The starting design is a 67-residue minibinder modelled against a substrate binding domain-containing protein from an unclassified Paraburkholderia.

Target sequence: MALRVGVPDLDDRLIVKTPGRSERFLVASPAWLQRYGHPATPTDLARAECLQFAYKPGRRQRWNFRSGDAIVPVIVTGQLVTNNLDMIAGAAVGGQGVALLPKWLVAPDVAAGRLVRLFEDSEITADSGEAFVYATYLPNRRLSRKVRAFIRFVERLSI

Starting design: MTFLEYVARQLYKEFEELAKDDEDISMELTKLYDENGREFYRLRIYDKDDEGDPSTMDIDFYLIEVN

Structure prediction before any mutation:
Amino acid sequence: MALRVGVPDLDDRLIVKTPGRSERFLVASPAWLQRYGHPATPTDLARAECLQFAYKPGRRQRWNFRSGDAIVPVIVTGQLVTNNLDMIAGAAVGGQGVALLPKWLVAPDVAAGRLVRLFEDSEITADSGEAFVYATYLPNRRLSRKVRAFIRFVERLSI
Amino acid sequence: MTFLEYVARQLYKEFEELAKDDEDISMELTKLYDENGREFYRLRIYDKDDEGDPSTMDIDFYLIEVN
Repeated sequence: MALRVGVPDLDDRLIVKTPGRSERFLVASPAWLQRYGHPATPTDLARAECLQFAYKPGRRQRWNFRSGDAIVPVIVTGQLVTNNLDMIAGAAVGGQGVALLPKWLVAPDVAAGRLVRLFEDSEITADSGEAFVYATYLPNRRLSRKVRAFIRFVERLSI
Repeated sequence: MTFLEYVARQLYKEFEELAKDDEDISMELTKLYDENGREFYRLRIYDKDDEGDPSTMDIDFYLIEVN
């Protein structure tokens, strides 16, 4: 039995990476846009209520708008800062602000018209920190072939 | 949901689909906390070895932050 403490390298069993390209959409509801207007440039977001994802509470978050070789950093602010993606998505749909959220989470809301994607021509990142999931387990040779194949899949997975 | 929960549930769904036609395999996903209050998710797999005897495996998922 192996006990796991600390960073993934000490764990040596699995690092389950998100494909570091959890593509993100900047979104706001149609009601928010009608009330406050469409931001014309990324810097307009400095005055907007921005709903922020963060693994830990922090003060100010920078969103970087990449278009070609140009990067426009914007310091965003807002009252909601959380690591709960559903709470942010619900607040955005409810017209509480602009949110930078994973495509996998908000694509249905965009397709349904509950959210509008902004600055589609830009790749947008936040300095909320990077994170990935890792998995730990004890080796077990008493498993079926199908379960062993799944574990090897997890060992090489990019999610 | 949190990012950790999302990943754990996606892996659970992938495995459930893989094992759906195998009555000897089942699994459960549970949110747990370690002794320091750190959240993790445990995927517990109930399986059988080559002799047909019960075998179990736990896979624990943690979030690690960089920077």

The binder's third strand pairs with a target strand, D60, Y62 and I64 making backbone hydrogen bonds to the target's T136, Y134 and F132. Its helix runs from the target's W104 and V133 to a target helix bearing K146, V147 and F150, while its D47, D49 and S55 meet the target loop around R142. All structures and binding effects here are computed predictions, not measurements. Each step alters the current lead, initially this design, and is compared with it.

What is the net effect on binding of D22→E/D49→S? A predicted net loss, so the starting design stays. The longer E22 keeps the salt bridge to the target's K146, but S49 gives up both the packing and the salt bridge that D49 has with the target's R142. Losing that charge pair is a plausible cause, though the substitutions are not tested separately.

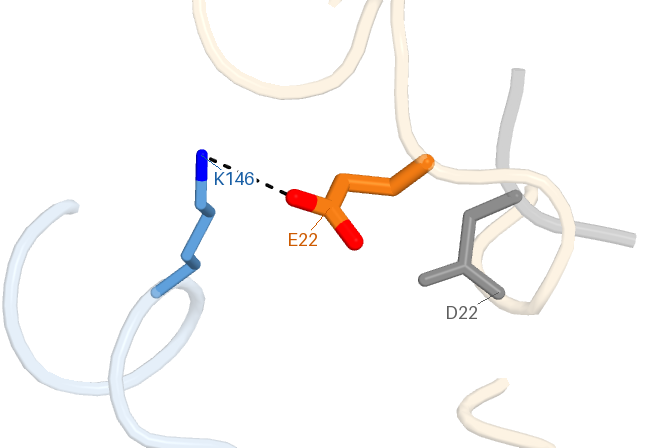
D22→E beside the target's K146, with the old side chain gray, the new one orange and target residues blue. The close-ups each come from a single predicted structure, whose polar contacts are dashed; the text follows the consensus of the predictions, so the two can differ.

What does F15→L/K48→Y do to binding? It is predicted to impair it, and the pair is dropped. In the binder's helix, F15 rests on the target's V147 and F150; the smaller leucine keeps F150 but trades V147 for F153 and V154. Position 48 only grazes the target either way. The binder's I25 also leaves V147, and its D47 loses a hydrogen bond to the target's S144, suggesting a poorer fit at that end.

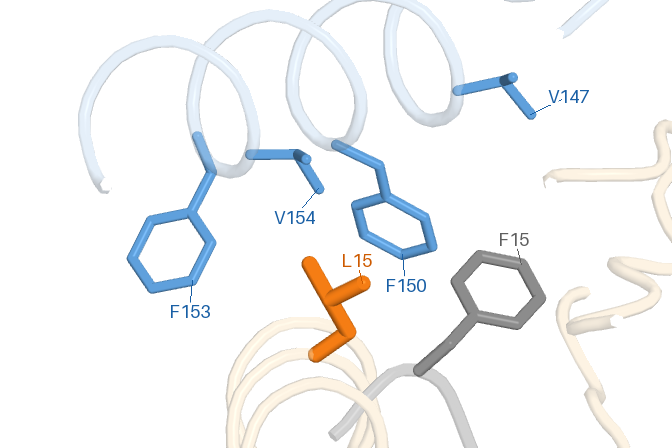
F15→L with the target's V147, F150, F153 and V154.

Does D47→S/M57→Q give the target a stronger partner? No, a roughly equivalent one by prediction, so the lead is unchanged. In the second strand, S47 lacks the hydrogen bonds that D47 makes to the target's S144. In the third, Q57 keeps the target's I151 but swaps packing on Y137 and L143 for a hydrogen bond to the L138 backbone. Either the lost contacts matter little or the changes offset each other.

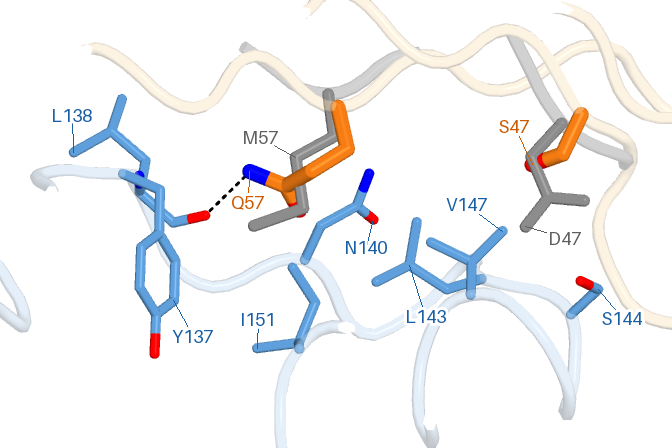
M57→Q and D47→S near the target's Y137, L138, L143, S144 and I151.

How does binding change, on balance, with F15→Y/L18→F/F61→I? The prediction is a loss, and nothing is kept. The binder's F15 and L18 lie against the target helix around F150, and its F61 covers the target's V133 and A135. The variant adds a hydroxyl and bulk at the first patch and removes a ring from the second. It cannot be placed reliably, so no new contacts explain the result.

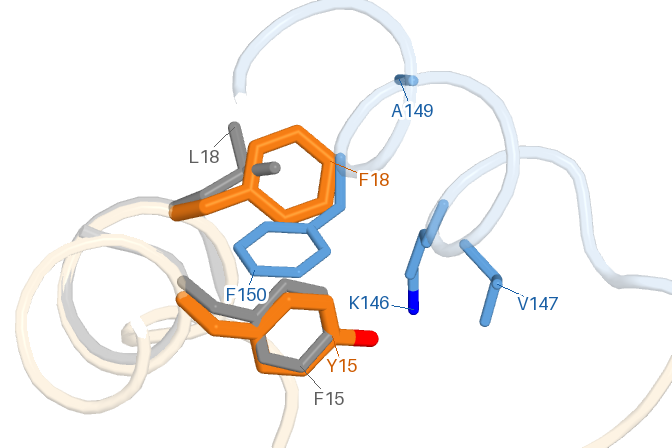
L18→F and F15→Y with the target's K146, V147, A149 and F150.

How does L43→K/S55→H affect binding? It is expected to weaken it, leaving the lead as it is. The binder's S55 hydrogen bonds to the target's N140 and the R142 backbone, while L43 has no lasting target contact. The variant's position on the target is uncertain. Lysine in place of a hydrophobic strand residue might unsettle the fold, or histidine might fit the target loop badly.

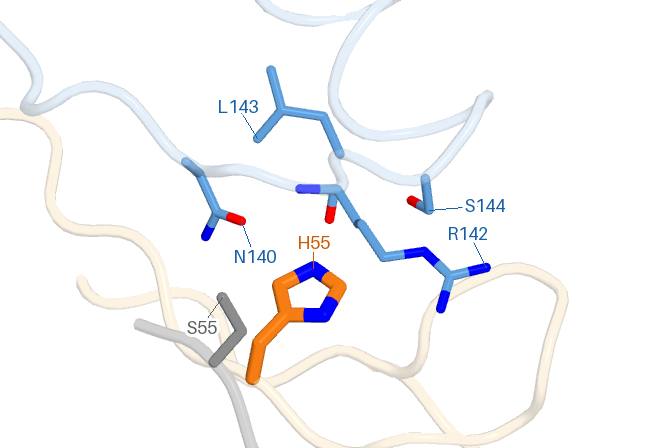
S55→H beside the target's N140, R142, L143 and S144.

Would L43→G/E65→R make a stronger partner? No, the model finds it about equal, and it is set aside. Position 43 stays off the target. In the binder's tail, R65 still leans on the target's Y55 but loses the salt bridge to K56, as a charge reversal should. That bridge appears dispensable, although fresh contacts with the target's F150 and F153 may compensate.

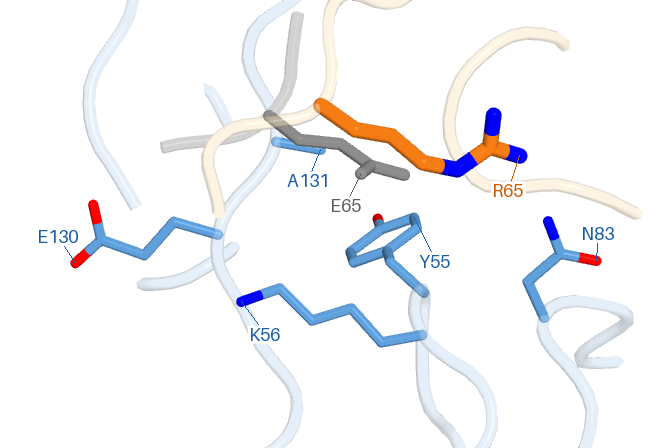
E65→R near the target's Y55 and K56.

What is the net effect of L11→R/F15→M/L18→F/S55→V? A predicted gain, and this becomes the current lead. L11 only brushes the target, whereas the long, polar R11 hydrogen bonds to the target's T18. M15 keeps the target's F150 but leaves V147, and F18 moves off K146 to spread over A149, F150 and F153, an aromatic patch well suited to a ring. V55 exchanges serine's hydrogen bonds for packing on the target's R142 and L143. The credit belongs to the group, especially as L18→F is also part of an earlier losing set.

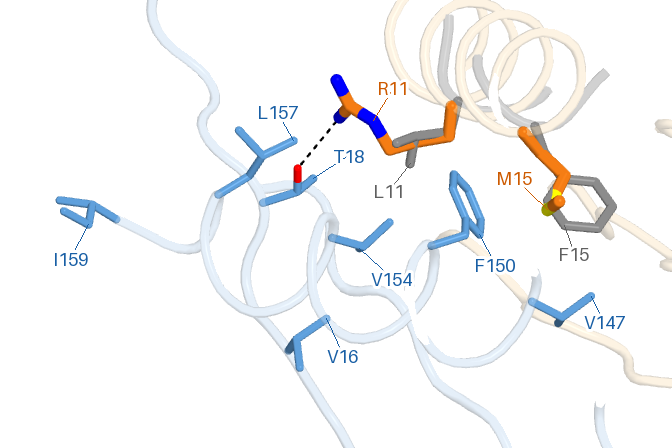
L11→R and F15→M with the target's T18, V147, F150 and V154.

What does T56→Y/I64→M do to binding? It leaves predicted binding about unchanged and is not adopted. Y56 makes a backbone hydrogen bond to the target's N140, which T56 hardly reaches in this lead. M64 loses the target's V7 but preserves the backbone bond to F132 and the packing on Y134. The strand pairing, a matter of main-chain atoms, survives the swap.

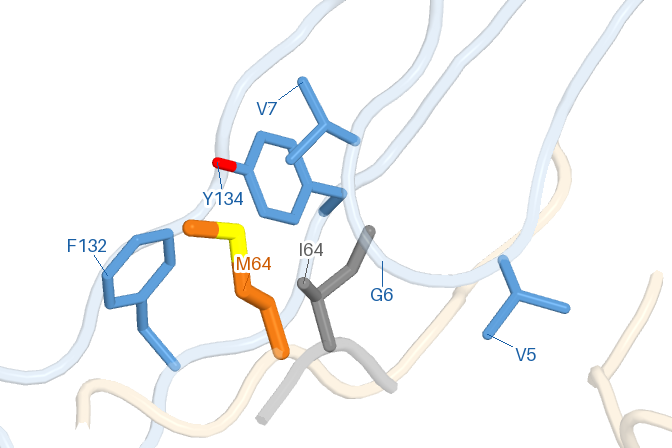
I64→M with the target's V7, F132 and Y134.

Does the target get a stronger partner from M57→L/I64→L? No, a comparable one in the prediction, so the lead stands. L57 fills the same site as methionine, among the target's Y137, L143 and I151, and L64 behaves like the methionine just tried there. Both swaps conserve hydrophobic character. The binder's R11 loses its bond to the target's T18 without evident cost, a caution against resting too much on that bond.

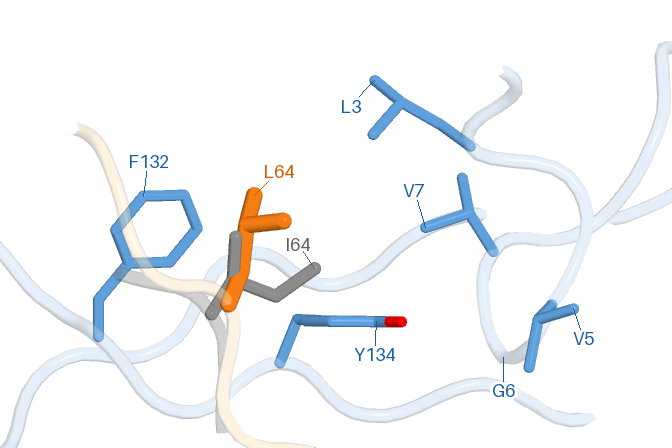
I64→L with the target's V7, F132 and Y134.

Where does binding end up after F3→L/R38→I/V66→N? The computation shows no real net effect, and the set is dropped. At the start of the helix, L3 keeps the target's V133 and trades G20 for W104. I38 cannot supply arginine's hydrogen bond to the backbone of the target's G6, and N66 shifts its packing from the target's F132 to E130. Gains and losses may cancel.

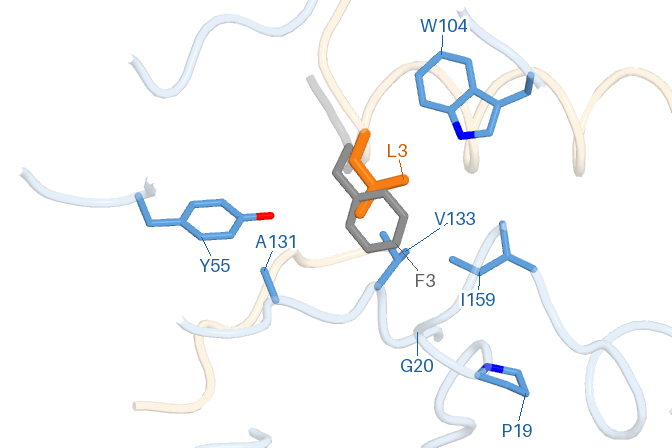
F3→L near the target's G20, W104 and V133.

What happens to binding with D47→S/I64→P? It is predicted to improve greatly, and both substitutions enter the current lead. S47 again gives up the hydrogen bonds to the target's S144. Proline has no amide hydrogen, and the backbone bond from position 64 to the target's F132 disappears; instead, its ring nestles against the target's Y55, F132 and Y134. The binder's F3 also gains the target's L85, D86 and A131. Proline may suit this spot by stiffening the chain where the strand ends. Since D47→S brings no gain alongside M57→Q, proline is the likelier contributor, but it is never tested alone.

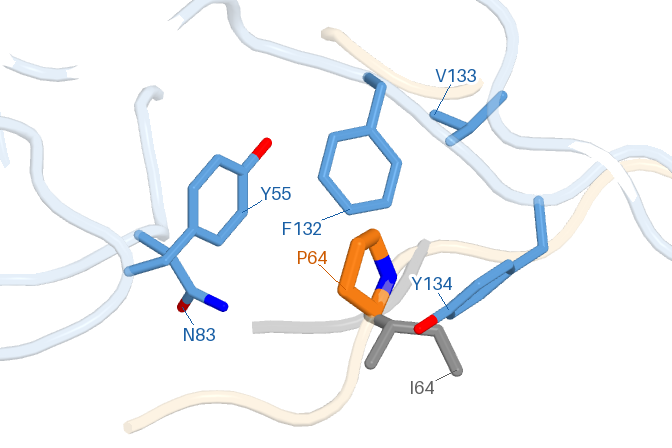
I64→P with the target's Y55, F132 and Y134, the old binder laid onto the new pose.

Is T2→E/R11→H a stronger partner for the target? No, a far weaker one by prediction, and it is discarded. In the current lead, R11 hydrogen bonds to the target's T18 and the P19 backbone; the shorter histidine lies against K17, V154 and L157 instead. E2 loses threonine's contact with the target's D86, where like charges may repel. The whole binder shifts, and its F3 leaves the target's G20 and W104, so the damage seems to extend beyond either site.

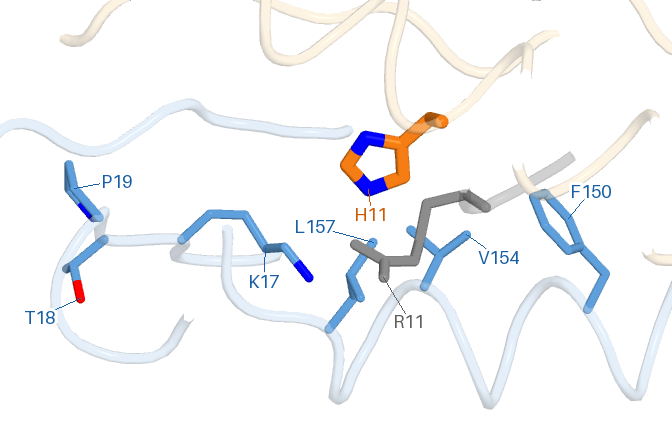
R11→H with the target's K17, T18, P19, V154 and L157.

What is the net result of L4→R/E14→D/F61→V/P64→K? A large predicted loss, so the lead holds. The binder's L4 and F61 both rest on the target's V133, E14 on F153, and P64 among the aromatic rings. The variant puts charges at two nonpolar contacts and shortens the other two side chains. Any of this could hurt, but with no dependable model of the complex, the cause stays open.

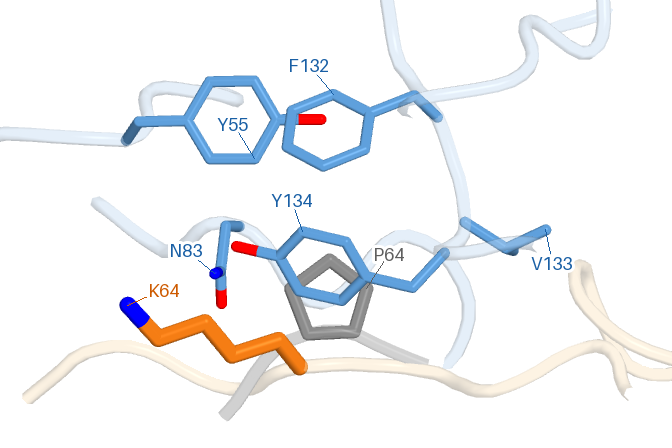
P64→K near the target's Y55, F132 and Y134, the variant laid onto the earlier design's pose.

What does F3→L/E16→L/E28→T do to binding? It enhances predicted binding, and the variant becomes the current lead. L3 keeps the target's L85, W104, A131 and V133 while releasing G20, F132 and D86, and the binder's Y6 gains a hydrogen bond to the backbone of the target's R21. Positions 16 and 28 stay clear of the target, though leucine suits a helix and threonine a strand, which may steady the fold. F3→L brings no gain in its earlier combination, so context or its companions may matter.

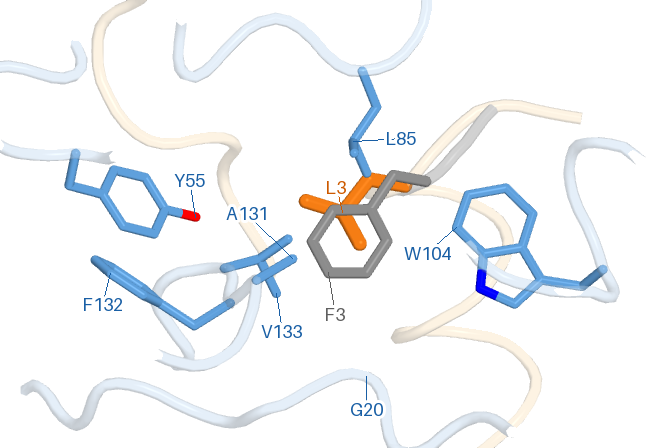
F3→L with the target's G20, L85, W104, A131 and V133.

Does V7→I/S47→Q/V55→A/D58→S yield a stronger partner? No, the predicted partner is much weaker and is not kept. I7 adds the target's G20 and F132 to valine's contacts with P19 and V133, and Q47 restores hydrogen bonds to the target's S144. Meanwhile A55 all but loses the target's R142, the binder's I45 leaves F150, and position 58 remains marginal. These contacts do not explain so large a drop; touching more of the target need not mean fitting it better.

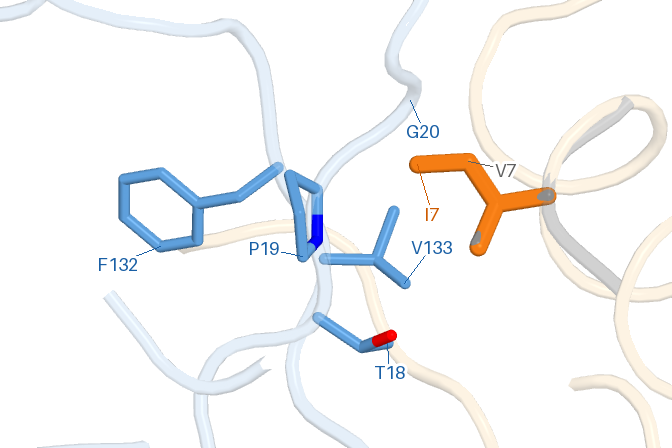
V7→I with the target's P19, G20, F132 and V133.

How does binding fare overall with Y6→F/F18→Y/M57→I/P64→E? It suffers a large predicted loss, and the lead is retained. Without a hydroxyl, F6 loses the bond to the target's R21. Y18 leaves the target's A149 and F153 for K146, and I57 loses I151. E64 regains the backbone bond to the target's F132 but no longer packs on it. The binder shifts, and its R11 lets go of the target's T18 and P19. With so much moving, no single substitution can be blamed.

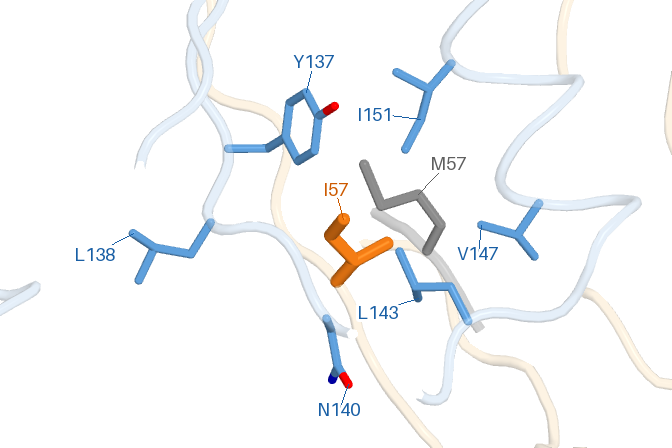
M57→I with the target's Y137, L143 and I151.

What effect does M1→N/L3→D/R38→Q/E65→Q have on binding? It is predicted to impair it severely, and is rejected. The binder's M1 scarcely meets the target, R38 bonds to the backbone of the target's V5, and E65 uses its own backbone to reach the target's N83. No trustworthy placement emerges for the variant. Aspartate is the natural suspect, since it brings a charge to the hydrophobic site around the target's L85, W104 and V133, but that is an inference.

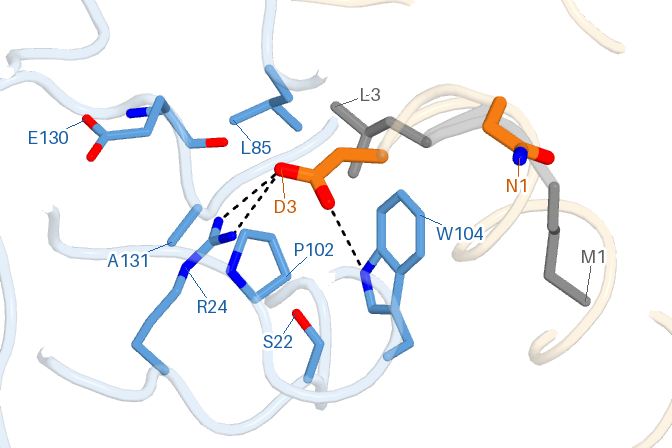
L3→D and M1→N near the target's L85, W104 and A131.

The best design overall carries F3→L/L11→R/F15→M/E16→L/L18→F/E28→T/D47→S/S55→V/I64→P. It is predicted to bind far better than the start, and its interface is modelled with confidence.

Final design: MTLLEYVARQRYKEMLEFAKDDEDISMTLTKLYDENGREFYRLRIYSKDDEGDPVTMDIDFYLPEVN

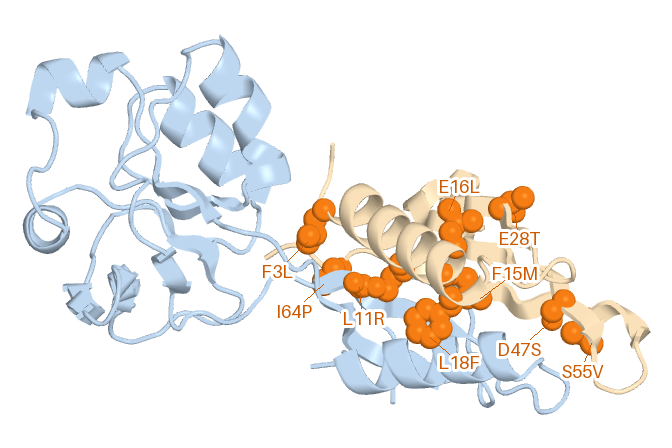
The whole final complex, with the target pale blue, the binder pale orange and side chains that differ from the start as orange spheres.

So what does this target want from a binder? The predictions favor a strand that pairs through positions 60 and 62 with the target's T136 and Y134, followed by proline at 64 against the target's F132 and Y134. They favor nonpolar side chains at binder positions 3, 4 and 7, and phenylalanine at 61, around the target's V133. Tyrosine at 6 and arginine at 11 supply hydrogen bonds to the target's stretch from T18 to R21.

At the other end, they favor methionine at 15 and phenylalanine at 18 on the target's F150, methionine or leucine at 57 between its Y137, L143 and I151, and aspartate at 49 with valine at 55 beside its R142. A small serine suffices at 47.

The changes to avoid are those recurring in, or most suspect among, the predicted losses: charges at binder positions 3, 4 or 64, a smaller side chain at 61, and removal of the polar groups at 6, 11 or 49. Because every substitution comes with companions, these preferences are best supported as combinations.